The starting design is a 116-residue nanobody that rests against helices, loops and a strand of its target, a universal stress protein from Vibrionaceae. All structures and outcomes described here come from computer modelling, and none has been measured in an experiment.

Target sequence: MTYQHILVAVDLSEDSHILVGKGAALAEKLGAKLSLIHIDTNYAELYTGLIDINMAEAQYRMADHAQEQLQDLAKKANYPVTHTFVGSGDLSDEICNTIKQSDVDLMICGHHQDFWSKILSSTKQLINHTPVDLLMVPLH

Starting nanobody sequence: EVQLVESGGGLVQAGGSLRLSCAASGSISNVKLAGWYRQAPGKQRVVVASINSDGRTAYSNSVKGRFTISRDNAKNTVYLQMNSLKPEDTAVYYCWLNYYSGFWYWGQGTQVTVSS

Structure prediction before any mutation:
Amino acid sequence: MTYQHILVAVDLSEDSHILVGKGAALAEKLGAKLSLIHIDTNYAELYTGLIDINMAEAQYRMADHAQEQLQDLAKKANYPVTHTFVGSGDLSDEICNTIKQSDVDLMICGHHQDFWSKILSSTKQLINHTPVDLLMVPLH
Amino acid sequence: EVQLVESGGGLVQAGGSLRLSCAASGSISNVKLAGWYRQAPGKQRVVVASINSDGRTAYSNSVKGRFTISRDNAKNTVYLQMNSLKPEDTAVYYCWLNYYSGFWYWGQGTQVTVSS
């Protein structure tokens, strides 16, 4: 049995290309699909009960910028990227839902990144409820 | 994955109307915030309308009173009714959705051209 869909989770730091490169190389050797995800944990909350066009534009611009950075990483991956995902909010639920909906069987993420320290605090939920292998890559 | 497909763009004379549609490949009942932005050549992207899950809407000053955003959860579609169109409304119009799950999705855009 080999992996069929690899998800690389990135914080869009300078080291994100290392994770994407590792995911792409592995996906190429296995003939697997490759997807990228970024979750913005910025708490500039959309005010859904109080609509303001300026706040909607600010949230849109943050998400649109993250999407552009993911697409740039995807172009440099040397392997086709099937999906790019941008999310904001609670990381554990969003990642679990993405894994289930996309049939992801391997997730690659970085060790010691500030973004990923929040993911690690919710790793128990992933391990207990999601049949996915996790590859932790040291970065610096 | 949710895919968004815009339609309804085209060429129209000033003073005319168009209705843009944004069809989602999945349910939009859990969409927290939806909107439309436009980009004219060489210009910055600008959000022109948004609608939340409660149906409350917001508009930029440049389109307020002329454009109406709406959503039809049964058809998984978000609309932009554009009335009293002006040449400065000429742009590529894009829809976007942000779900309560946190995910963002973008369409590929539809061209609107308003001739004088």
């Amino acid at each position: 049995m080999t992996y069929q869909h690899i998800l690389v989770a990135v914080d869009l730091s300078e080291d994100s290309h290392i994770l994407v490169g590792k995911g792409a190389a592995l996906a190429e050797k296995l003939g697997a699909k490759l997807s990228l995800i970024h979750i913005d944990t910025n708490y500039a909350e959309l005010y859904t009960g109080l609509i303001d066009i300026n706040m909607a534009e600010a949230q849109y611009r943050m998400a649109d910028h993250a999407q552009e950075q993911l697409q740039d990483l995807a172009k440099k991956a040397n392997y086709p990227v099937t999906h790019t995902f941008v999310g904001s909010g609670d990381l554990s639920d969003e990642i679990c839902n993405t894994i289930k909906q996309s049939d992801v069987d391997l997730m690659i993420c970085g060790h010691h990144q500030d973004f990923w320290s929040k993911i690690l605090s919710s790793t128990k939920q992933l391990i207990n409820h999601t049949p996915v292998d996790l590859l932790m890559v040291p970065l610096h | 994955e949710v895919q968004l497909v815009e339609s309804g763009g085209g060429l129209v004379q000033a003073g005319g109307s168009l209705r843009l549609s944004c069809a989602a490949s999945g349910s939009i009942s859990n969409v927290k915030l939806a909107g439309w932005y436009r980009q004219a050549p060489g210009k910055q992207r600008v959000v022109v309308a948004s609608i939340n899950s409660d149906g409350r809407t917001a508009y930029s000053n440049s389109v307020k009173g002329r454009f109406t955003i709406s959503r039809d959860n049964a058809k998984n579609t978000v609309y932009l009714q554009m009335n009293s169109l002006k040449p400065e409304d000429t742009a590529v119009y894009y829809c976007w959705l942000n779900y309560y799950s946190g995910f963002w999705y973008w369409g590929q855009g539809t061209q609107v051209t308003v001739s004088s």

Residues are numbered sequentially along each chain, without an antibody numbering scheme. The binder's CDR3 loop runs beside a target strand, with backbone hydrogen bonds from binder G102 to target S88 and from binder W104 to target V86. Binder Y37, V47, W96, W104 and W106 gather around Y60 on a target helix, and binder R45 forms salt bridges with target D64 and E68. CDR1 and CDR2 reach the target stretch from G49 to A56. Each trial makes one substitution in the current lead, which at the outset is this design.

The first trial changes N to P at position 98 in CDR3, where the asparagine only grazes target S88. The substitution is predicted to impair binding greatly. No reliable pose emerges, and so slight a contact hardly explains the loss. Proline restricts the backbone and lacks an amide hydrogen, so it may distort the loop.

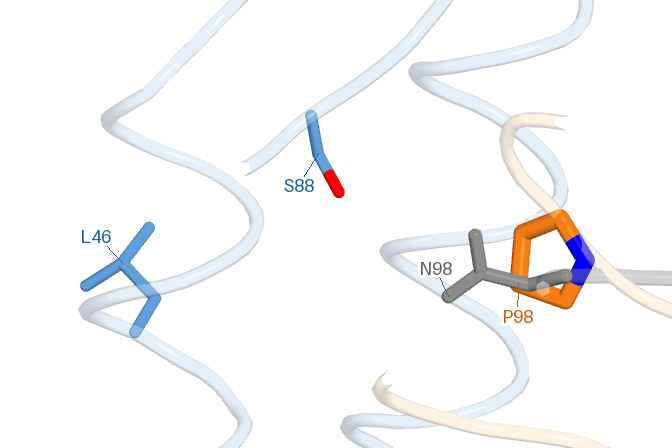
N to P at binder position 98 near target L46 and S88, with the old side chain gray, the new one orange and target residues blue, as in all close-ups. These views use one predicted model apiece and draw its polar contacts as dashes; the text goes by what most predictions agree on, which may be fewer bonds.

Trial 2 substitutes W to V at position 104 in CDR3. The tryptophan lies against target Q59, Y60, A63 and V86, and hydrogen-bonds to S88 and the V86 backbone. Predicted binding is severely impaired, and the variant cannot be placed with confidence. Valine is hydrophobic but probably too small to span the space between the target's helix and strand.

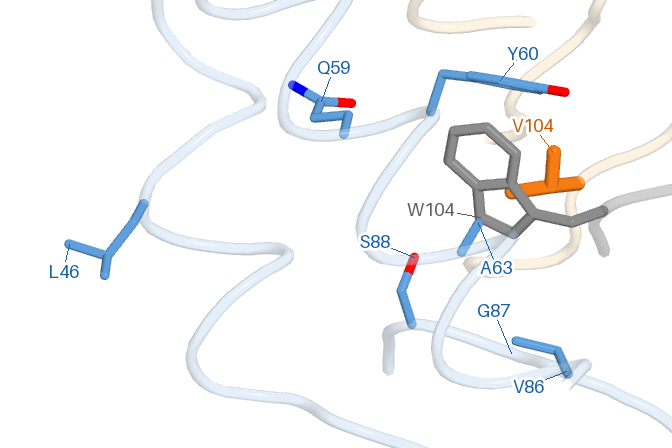
W to V at binder position 104, with target Q59, Y60, A63, V86 and S88.

In trial 3, the substitution is L to F at position 33, a CDR1 residue that touches target I51 and A56. This is predicted to impair binding. Phenylalanine keeps only the A56 contact, suggesting that a rigid ring fits here less well than an aliphatic chain.

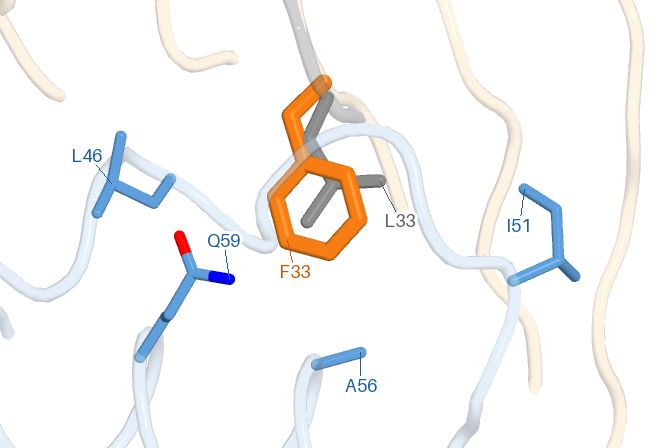
L to F at binder position 33, beside target I51, A56 and Q59.

Trial 4 changes R to S at position 56 in CDR2, where the arginine hydrogen-bonds to the backbone of target G49. Predicted binding is essentially unchanged, and the current lead is retained. Serine makes no lasting contact with the target, so the original bond seems to contribute little, perhaps because it is exposed to water.

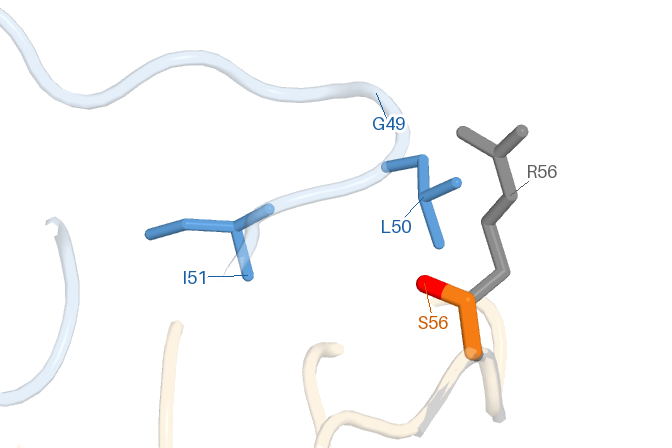
R to S at binder position 56, near target G49, L50 and I51.

Trial 5 substitutes W to N at position 104, replacing the ring that lies between target Y60 and V86. The model predicts a large impairment of binding and finds no dependable pose. Asparagine can form hydrogen bonds but offers little nonpolar surface. Together with valine, it suggests that this site needs the broad face of the indole ring.

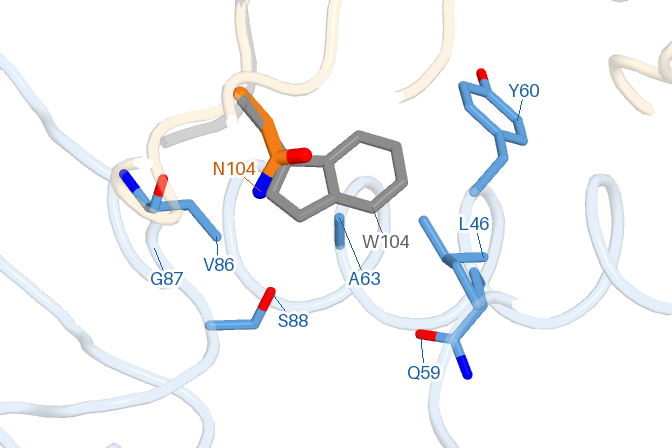
W to N at binder position 104, overlaid on the earlier design's pose with target Q59, Y60, A63 and V86.

Trial 6 makes the substitution G to S at position 102, the CDR3 residue whose backbone pairs with that of target S88. Binding is predicted to be strongly impaired, with the placement of the nanobody left uncertain. Serine has the same backbone bonding groups, so the likely cause is a lack of room or a loop conformation that only glycine adopts easily.

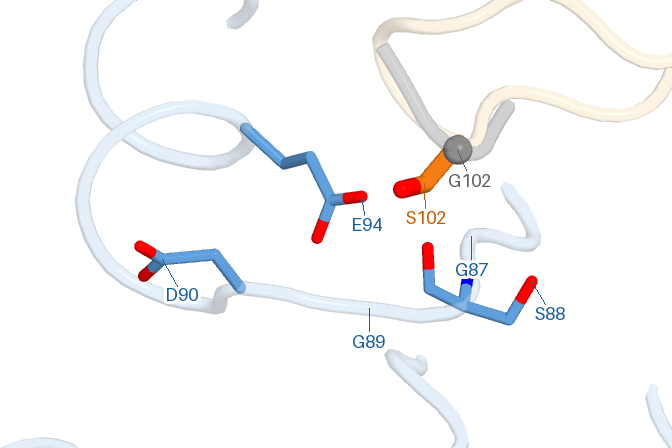
G to S at binder position 102, overlaid on the earlier design's pose with target G87, S88, G89 and D90.

In trial 7, G to R at position 102 puts a long, positive side chain at the same backbone contact with target S88. This is predicted to impair binding sharply. No credible pose results, and any attraction to the nearby target D93 and E94 apparently cannot make up for losing glycine.

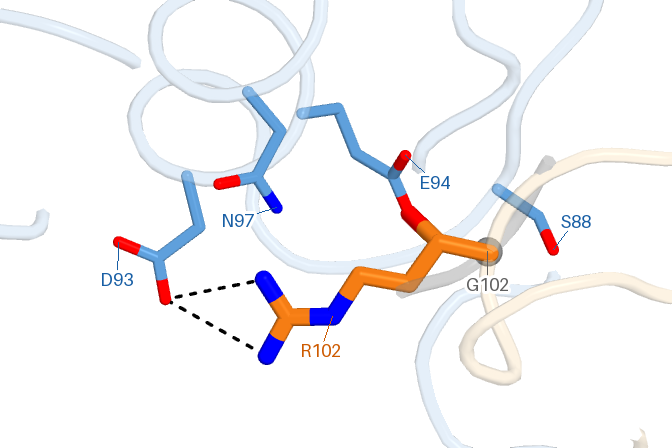
G to R at binder position 102, with target S88, D93, E94 and N97.

Trial 8 changes N to H at position 52 in CDR2, which lightly brushes target G49 and I51. The prediction is impaired binding, though less severely than at position 102. The variant has no well-defined pose, and the faint original contacts do not explain why.

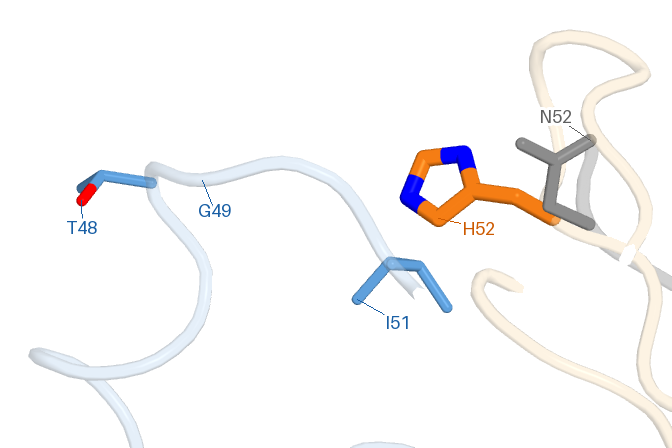
N to H at binder position 52, near target T48, G49 and I51.

Trial 9 substitutes G to F at position 102, placing an aromatic ring on the residue paired with target S88. Predicted binding is heavily impaired, and the pose is unresolved. Polar, charged and hydrophobic replacements now behave alike, which points to geometry as the constraint.

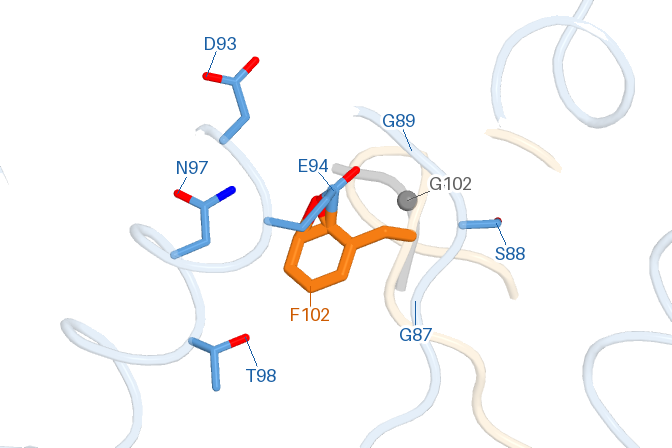
G to F at binder position 102, among target G87, S88, G89 and E94.

Trial 10 changes S to H at position 101 in CDR3, where the serine makes only marginal contact with target E94. The substitution is predicted to improve binding, and the variant becomes the current lead. Histidine rests against target D90 and hydrogen-bonds to its backbone. Binder F103 also gains contacts with target G87 and L91, while binder W104 loses its hydrogen bond to S88. The larger polar ring probably reaches a target loop that serine could not, helping the neighbouring residues settle.

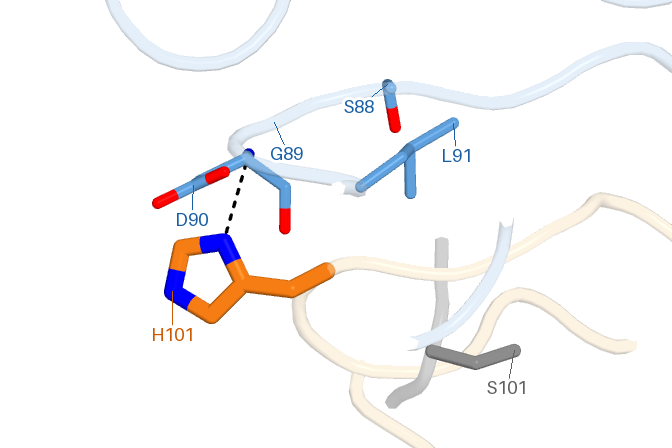
S to H at binder position 101, beside target S88, G89, D90 and L91.

In trial 11, the substitution is F to D at position 103. This CDR3 phenylalanine nestles among target I37, F85, V86, G87, L91 and E94. A large impairment of binding is predicted, and no trustworthy pose is found. Aspartate would remove the ring and put a negative charge in a mostly nonpolar pocket next to target E94, both of which are likely to be costly.

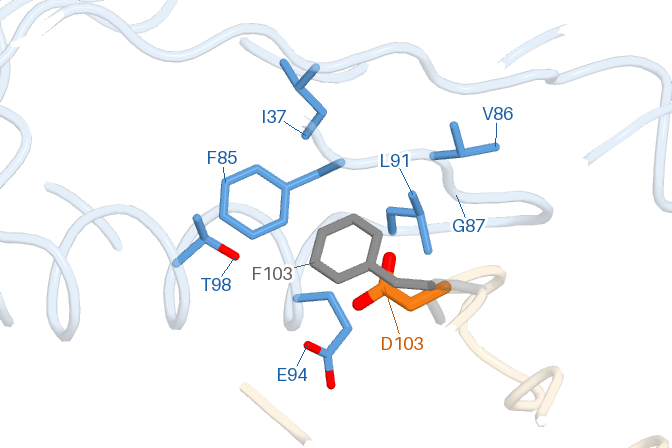
F to D at binder position 103, overlaid on the earlier design's pose with target I37, F85, L91 and E94.

Trial 12 substitutes F to I at position 103, in the same pocket lined by target I37, F85 and L91. It is predicted to impair binding greatly. Isoleucine touches only target F85, and binder H101 loses both its packing and its hydrogen bond at target D90. Hydrophobic character alone appears insufficient: the shorter, branched chain seems unable to fill the pocket or hold the adjoining loop in place.

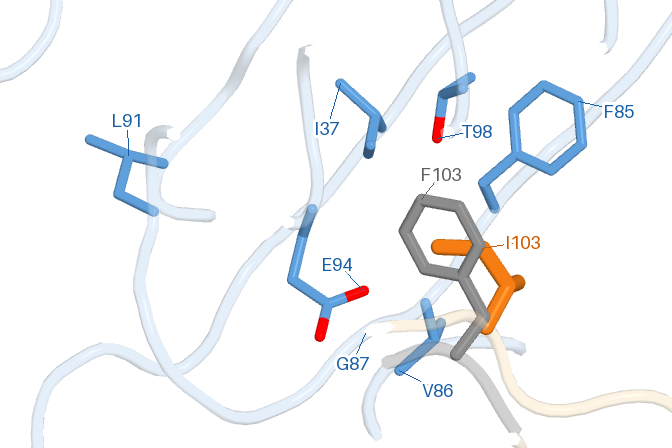
F to I at binder position 103, with target I37, F85, L91 and E94.

Trial 13 changes L to M at position 33, which in the current lead touches target I51, A56 and Q59. Predicted binding stays about level, so leucine remains. Methionine keeps the A56 and Q59 contacts and gives up I51. Phenylalanine also lost I51, so its poorer showing probably owes more to the ring's shape than to that missing contact.

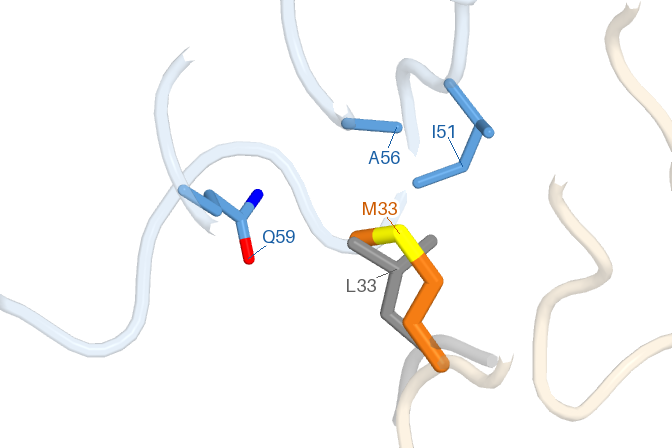
L to M at binder position 33, beside target I51, A56 and Q59.

Trial 14 makes the substitution G to N at position 102, whose backbone still bonds to target S88 in the current lead. Binding is predicted to be severely impaired, and the model cannot settle on a pose. Asparagine often stands in for glycine in unusual backbone conformations, so the result hints that this site has no space for a side chain, although a conformational cause remains possible.

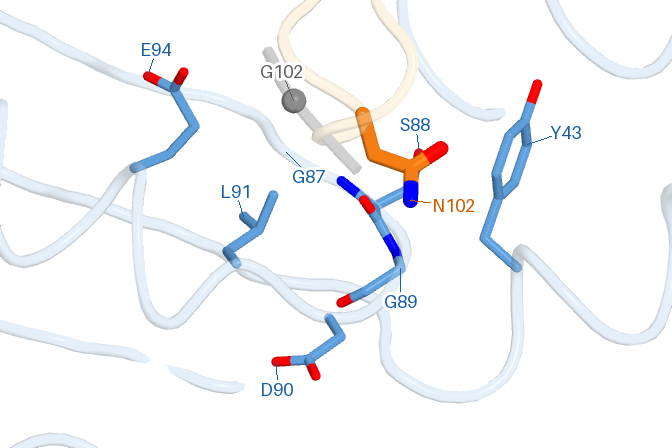
G to N at binder position 102, overlaid on the earlier design's pose with target G87, S88, G89 and D90.

In trial 15, F to Y at position 103 adds a hydroxyl to the ring held among target I37, F85, V86, G87, L91 and E94. This is predicted to improve binding, and the current lead now carries both H101 and Y103. Tyrosine keeps all those contacts except G87 and adds a hydrogen bond to target T98. It likely preserves the aromatic fit that aspartate and isoleucine lacked while meeting a polar partner at the pocket's edge.

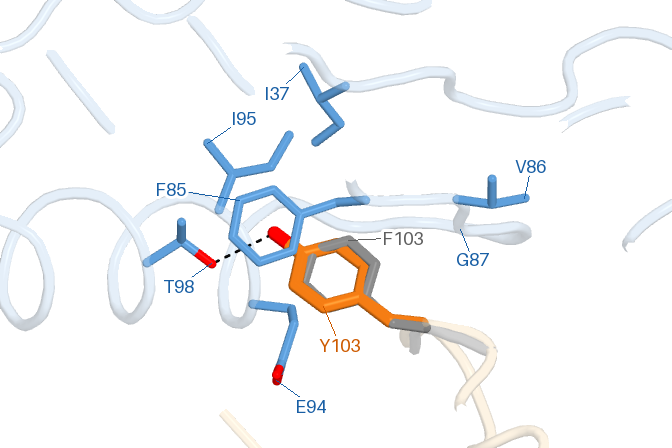
F to Y at binder position 103, with target I37, F85, E94 and T98.

Trial 16 substitutes K to R at position 32 in CDR1, where the lysine forms a salt bridge with target E45 and touches T48. The model predicts a large improvement in binding, and the substitution is kept. Arginine trades those contacts for packing against target L46 and Y47 and hydrogen bonds to Q59 and the L46 backbone. Binder Y100 now lies against target Y47, and binder H101 gains contact with Y43 and a backbone hydrogen bond to Y47. Since the charge is unchanged, the benefit probably comes from arginine's flat guanidinium group, whose multiple hydrogen bond donors may hold this target segment against CDR3.

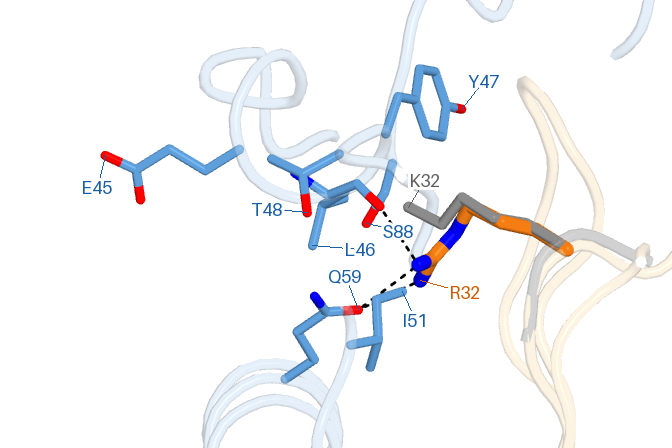
K to R at binder position 32, with target E45, L46, Y47, T48 and Q59.

The best design overall combines S to H at position 101, F to Y at position 103 and K to R at position 32. It is predicted to bind far better than the starting design, and its interface is modelled with confidence.

Final nanobody sequence: EVQLVESGGGLVQAGGSLRLSCAASGSISNVRLAGWYRQAPGKQRVVVASINSDGRTAYSNSVKGRFTISRDNAKNTVYLQMNSLKPEDTAVYYCWLNYYHGYWYWGQGTQVTVSS

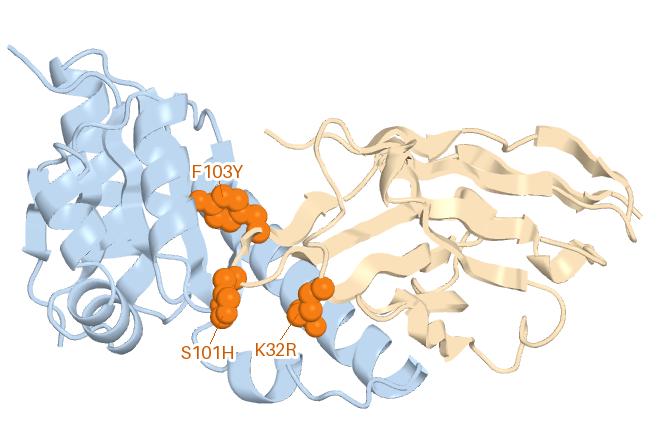
The whole final complex, with the target pale blue, the binder pale orange and the side chains that differ from the start as orange spheres.

Against this target, the predictions favor a CDR3 that pairs with the strand at target V86 and S88 and carries a large aromatic side chain on either side of it. Binder position 104 calls for tryptophan against target Q59, A63 and V86. Position 103 needs an aromatic ring in the pocket of target I37, F85 and L91, preferably tyrosine to reach T98, and position 102 should stay glycine. Histidine at 101 and arginine at 32 extend the interface to target D90, Y43, L46 and Y47. The binder's packing around target Y60 and its salt bridges to D64 and E68 persist in the final design, but were not probed through the framework residues that make them.

Binder position 33 suits leucine or methionine, and position 56 tolerates serine. The predictions argue against any side chain at 102, smaller nonaromatic residues at 103 or 104, proline at 98, phenylalanine at 33 and histidine at 52.